Side-chain requirements for an antibody Fv against von Willebrand factor A domain-containing protein 5A

A site made largely of helices, with leucines, valines and a phenylalanine lying among charged residues, poses a mixed chemical problem. A binder has to cover the nonpolar side chains while leaving the charges either paired or exposed to water. The site studied here belongs to von Willebrand factor A domain-containing protein 5A from Otophysi, and the sequence used may represent a single domain. All structures and effects on binding were computed from models of the complex, and none was measured.

Target sequence: MDPLLQLVSLLQLVSLQKASGCWELNASLAAVFGKTESEVANHRPAQVDGSVWATVLALIWLYACRSDDQVEWQFVAMKAASWIRSQKPEGLSQCVSDGNVLLGGQVTEGMLGI

Starting Fv: VH: QVQLQESGPGLVKPSETLSLTCTVSGGPNPFLFRYWGWIRQPPGKGLEWIGSIYYTGITNYNPSLKSRVTISVDTSKNQFSLKMNSMTAADTAVYYCARVPLPVLDDDGGIWDSLFAYWGQGTLVTVSS VL: QSALTQPPSVSGAPGQRVAISCTGSSANIGAGNYVHWYQQLPRTAPKLLIYGNEYRFSGVPDRFSGSQSGTSASLVITGLQPEDEADYFCQSFDSSLRSAVFGTGTKVTVL

Numbering runs sequentially along each chain. Binder residues carry the prefix VH or VL, and residues without a prefix belong to the target.

The site comprised two helical stretches, P3 to S15 and V71 to R85, with Q17 and A19 in a nearby loop. In the starting model, VH P28 and VH F33 of CDR-H1 lay against P3 and L11, while CDR-H3 reached both stretches. VH R34 and VH R99 formed salt bridges with E72, and VH D106 formed one with K79. The VL domain covered V71, Q74, F75 and M78, mainly with aromatic side chains. Each step was made on the best design so far and compared with it.

The first step, VL Y51L, lowered predicted affinity. This framework tyrosine had packed against V71 and Q74, and with leucine the complex could not be placed reliably. Leucine is hydrophobic but lacks a flat ring and a polar group, so greasiness alone seemed insufficient at this position. The starting design was retained.

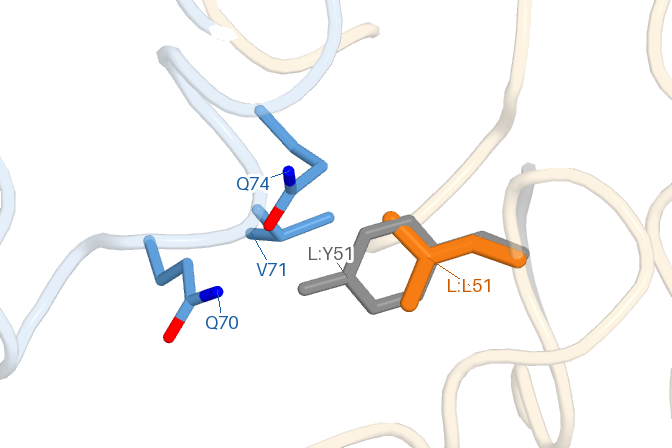
VL Y51L laid onto the earlier design's pose near Q70, V71 and Q74, with the old side chain gray, the new one orange and target residues blue. Only one of the repeated predictions is pictured each time, with dashes for its possible hydrogen bonds; a bond that most other predictions lack is treated as absent in the text.

With VH L102S, the modelled interface deteriorated. This CDR-H3 leucine had spanned the two helical stretches, touching L10, L11 and E72 while its backbone hydrogen-bonded to E72. The serine variant gave no dependable binding geometry and was dropped. A small polar side chain probably could not fill the nonpolar space beside the two target leucines.

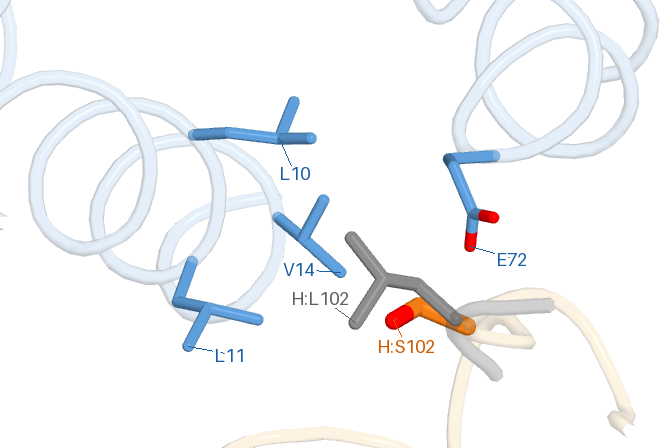
VH L102S with target residues L10, L11, V14 and E72.

The combination of VH D113M, VH L115F and VL G52A ranked about level with the starting design. VH F115 kept the leucine's contact with F75 and also reached V71, and VL A52 packed against F75 and M78, where glycine had only grazed F75. VH M113 lost the aspartate's marginal touch on F75, while VH L105 gained contact with A19. The added packing brought no net predicted benefit, and the set was not kept.

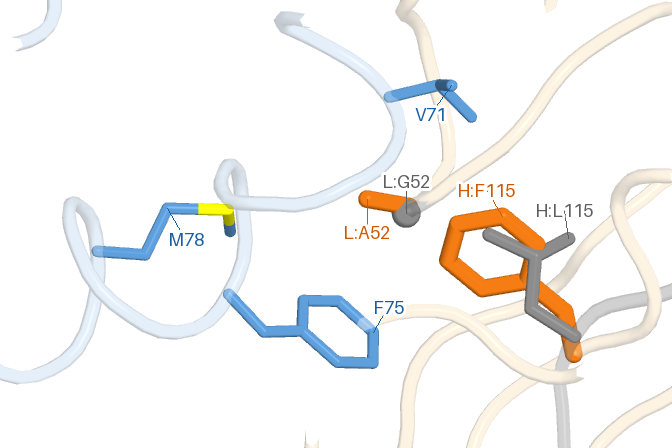
VH L115F and VL G52A with target residues V71, F75 and M78.

VL Y51D scored far below the starting design and was discarded. The tyrosine's packing on V71 and Q74 again gave way to an uncertain placement of the Fv. Aspartate removes the ring and also brings a charge that is costly to shield from water beside a valine, which may explain why it fared worse than leucine.

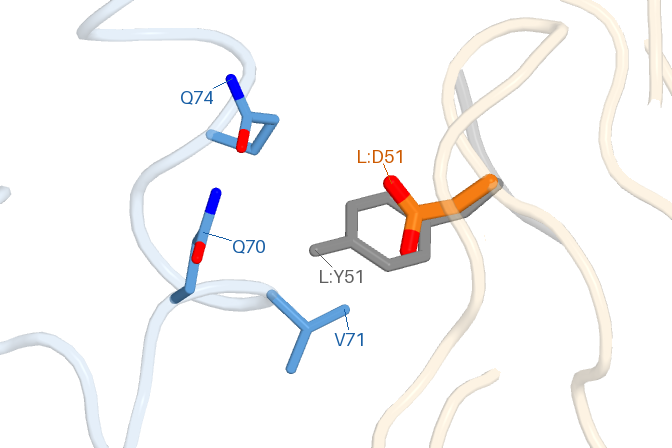
VL Y51D laid onto the earlier design's pose, with Q70, V71 and Q74.

VL Y34D was computed to be unfavorable. The CDR-L1 tyrosine had rested on F75 and M78, whereas aspartate only brushed F75, and the Fv shifted on the target. VH F33 gained contact with L7, but VH P28 left P3, and the backbone hydrogen bonds from VH L102 to E72 and from VH L105 to K79 were lost. A short carboxylate was evidently a poor partner for phenylalanine and methionine, and the tyrosine stayed.

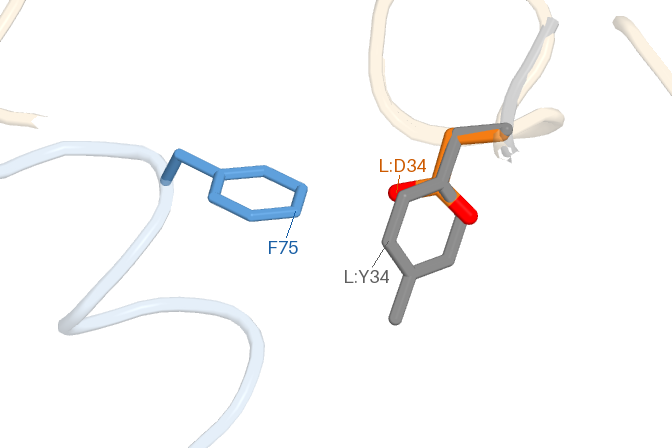
VL Y34D beside F75, with the old binder laid onto the new pose.

Predicted affinity decreased sharply when VH P101S, VH Y118R and VL Y51F were made together. VH P101 had packed on V71 and E72, VH Y118 had lightly touched the same pair, and VL Y51 had covered V71 and Q74. The variant yielded no reliable pose and was set aside. All the mutations altered the surroundings of V71, but the loss could not be assigned to any one of them, including removal of the VL Y51 hydroxyl.

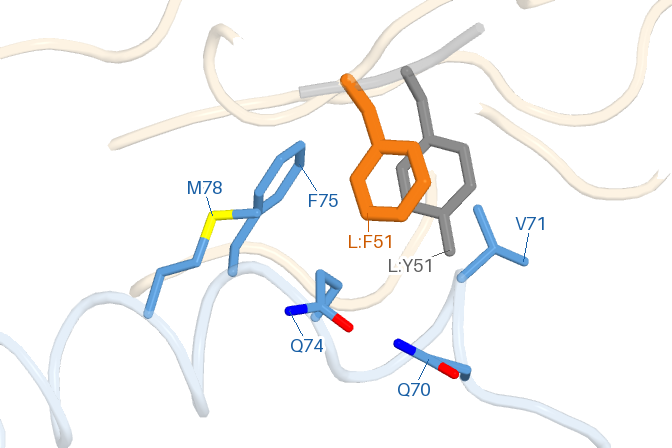
VL Y51F with target residues Q70, V71, Q74, F75 and M78.

With VH P103S, the modelled interface improved. The proline had made only glancing contact with V14 and V76, and the serine made no persistent contact, so the differences lay elsewhere. VH F33 moved from L11 to V14 and S15, and VH P101 gained F75, while the VH P28 contact with P3 and the VH L102 hydrogen bond to E72 disappeared. Releasing the proline's backbone constraint may have let CDR-H3 settle differently. This variant became the best design so far.

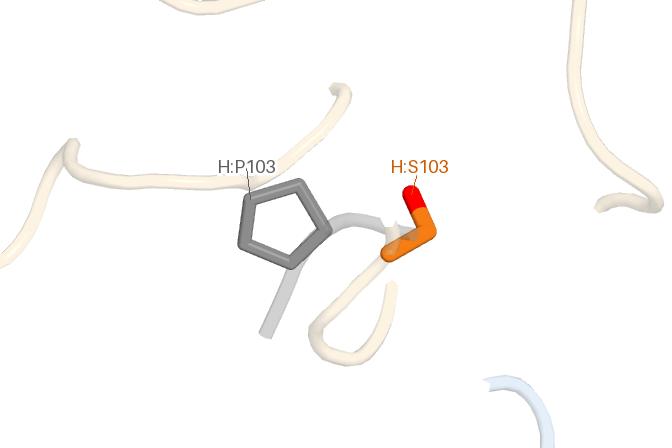
VH P103S, with no target residue close enough to be drawn.

VH N60Y left predicted affinity essentially unchanged. Neither asparagine nor tyrosine at this CDR-H2 position engaged the target consistently, although VH L102 registered added packing on E72. The ring apparently had nothing within reach to cover, and the mutation was not adopted.

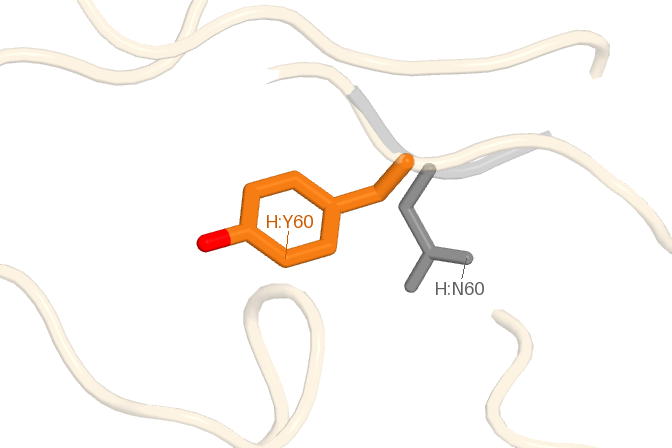
VH N60Y, with no target residue near enough to appear.

VH W112G scored about the same as the best design so far. The CDR-H3 tryptophan had lain against K79, and glycine gave up that contact. An aromatic ring can pack well on a lysine, but this pairing seemed to contribute little. In the absence of a gain, the tryptophan remained.

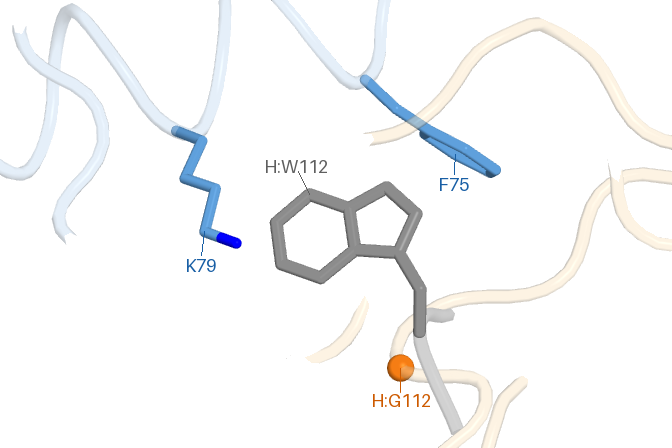
VH W112G with target residues F75 and K79.

VH F33K ranked lower. Phenylalanine had covered V14 and S15, whereas lysine retained only S15. VH L32 picked up L11, but VH P101 lost F75. A flexible, charged side chain was probably a poor substitute for a ring over this largely nonpolar stretch, and the mutation was not carried forward.

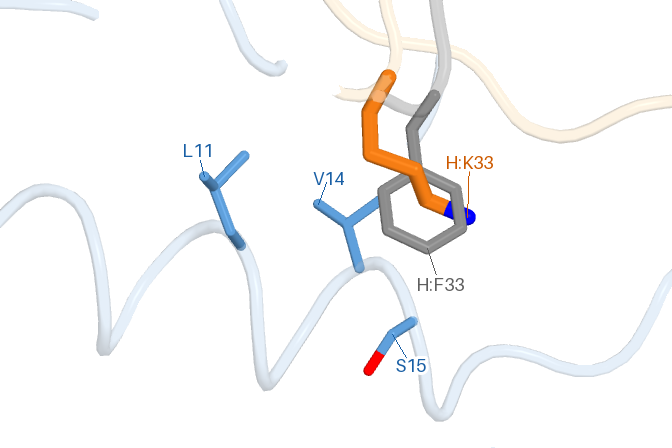
VH F33K with target residues L11, V14 and S15.

Together, VH L105Y, VH L115Y and VL Y34V decreased predicted affinity. VH Y105 lacked the leucine's backbone hydrogen bond to K79 and only skimmed A19. VH Y115 gave up F75 for packing on V71 and a hydrogen bond to its backbone, while VL V34 still touched M78. VL Y55 gained Q74, but VH P101 lost both V71 and F75. Thinner coverage of F75 was a plausible cause, though no mutation was tested alone. The set was dropped.

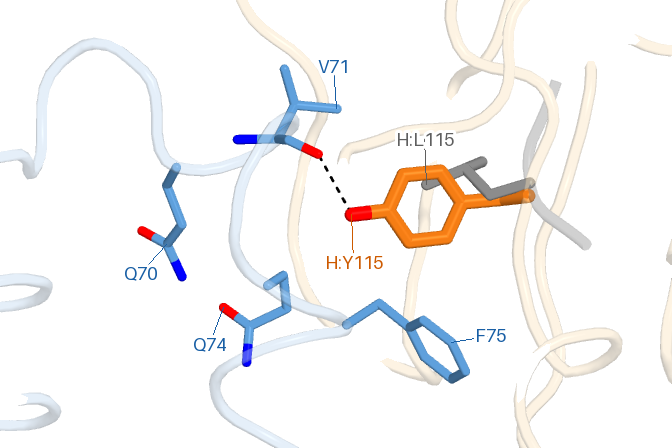
VH L115Y with target residues Q70, V71, Q74 and F75.

VL Y51H was computed to be roughly neutral. Histidine kept the tyrosine's contact with V71 and exchanged Q74 for Q70, which VL Y55 also reached. Set beside the leucine and aspartate results, this suggested that a flat ring with some polarity suits the position. Tyrosine was nevertheless retained.

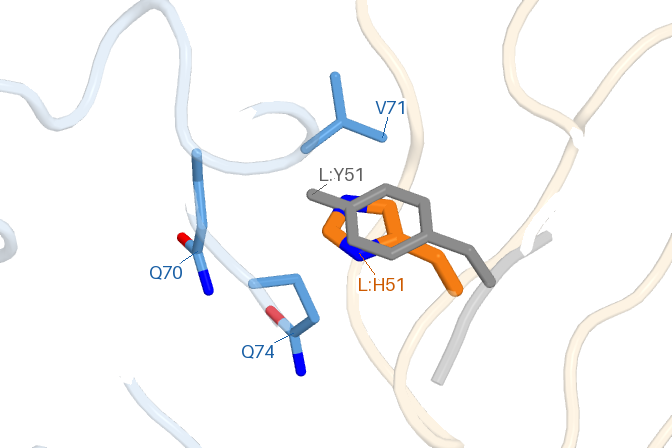
VL Y51H with target residues Q70, V71 and Q74.

The modelled interface held steady with VH S114Y. Serine at this CDR-H3 position had been at the fringe of F75, and tyrosine made no closer contact. Its extra bulk seemed to go unused, and the design was left as it was.

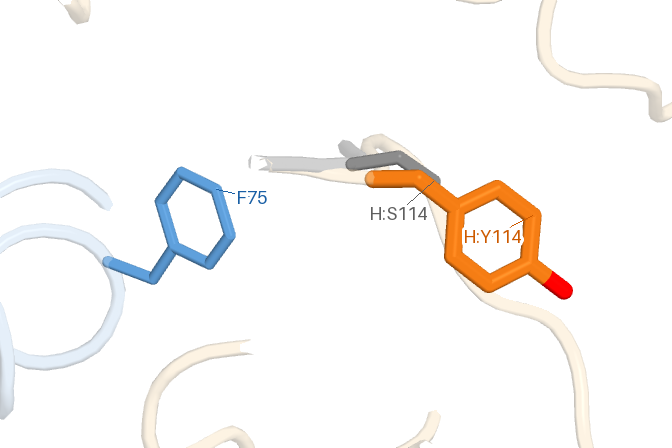
VH S114Y with target residue F75.

VH V100A increased predicted affinity. The valine had packed on F75, alanine made no lasting target contact, and neighboring VH P101 lost V71. The contacts therefore did not explain the result, although removing a branched side chain could have eased crowding within CDR-H3. The alanine joined VH S103 in the best design so far.

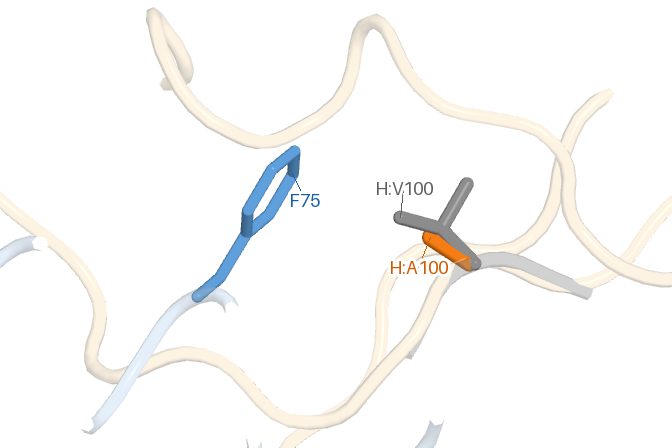
VH V100A with target residue F75.

The combination of VH P28Y, VH R99I and VL H36G ranked higher. VH Y28 packed on L7, where the proline had most recently touched L4. VH I99 gave up the arginine's salt bridge with E72, and VL G36 lost the histidine's faint contact with F75. Elsewhere, VH S103 hydrogen-bonded to K79, VH D113 formed a salt bridge with it, and VH V104 packed on V14. These contacts suggested a better seating of CDR-H3, but no single mutation could be credited. The whole set was carried forward.

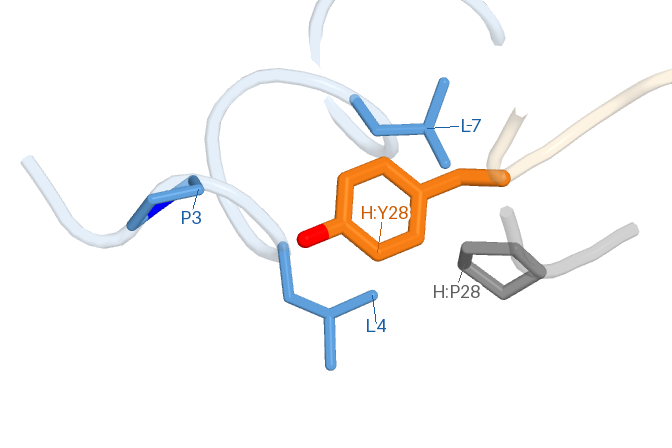
VH P28Y with target residues P3, L4 and L7.

VH V104Q ranked alongside the best design so far. Valine had packed on V14, whereas glutamine hydrogen-bonded to the V14 backbone, and both kept a backbone hydrogen bond to K79. The polar contact appeared to compensate for the nonpolar one without surpassing it, so valine was kept.

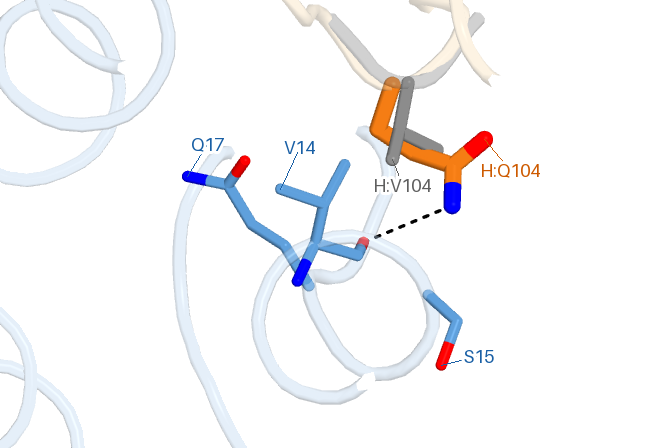
VH V104Q with target residues V14, S15 and Q17.

The best design overall carried VH P28Y, VH R99I, VH V100A, VH P103S and VL H36G. It scored far above the starting design, and its interface was predicted with confidence.

Final Fv: VH: QVQLQESGPGLVKPSETLSLTCTVSGGYNPFLFRYWGWIRQPPGKGLEWIGSIYYTGITNYNPSLKSRVTISVDTSKNQFSLKMNSMTAADTAVYYCAIAPLSVLDDDGGIWDSLFAYWGQGTLVTVSS VL: QSALTQPPSVSGAPGQRVAISCTGSSANIGAGNYVGWYQQLPRTAPKLLIYGNEYRFSGVPDRFSGSQSGTSASLVITGLQPEDEADYFCQSFDSSLRSAVFGTGTKVTVL

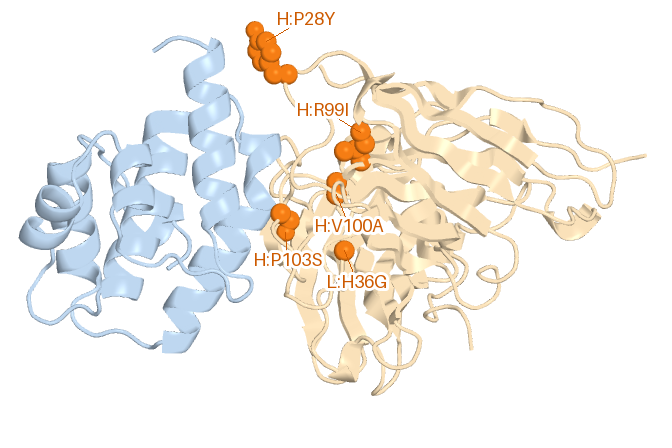
The final complex, with the target pale blue, the binder pale orange and side chains that differ from the start shown as orange spheres.

Along the first helical stretch, the predictions favored substantial nonpolar side chains: leucine at VH 102 against L10, L11 and V14, and phenylalanine at VH 33 over L11, V14 and S15. Along the second, they favored a ring with some polarity at VL 51, where tyrosine finally covered Q74, F75 and M78, and tyrosine over aspartate at VL 34 beside M78. VH P101 and VH L115 also covered F75, while VL Y55 and VL F57 extended the aromatic surface to M78, V71 and Q74, although none of these was tested singly.

In the final model, polar partners met the target's charges: VH R34 and VH Y118 at E72, VH S103 and VH D113 at K79, and VL Y55 at R85. The second arginine at E72 was dispensable, at least alongside the accompanying mutations. Within CDR-H3, the predictions preferred alanine at VH 100 and serine at VH 103, and they showed no gain from tyrosine at VH 60 or VH 114. The changes they argued against were charges at VH 33, VL 34 and VL 51, leucine in place of the VL 51 ring, and a small polar residue at VH 102.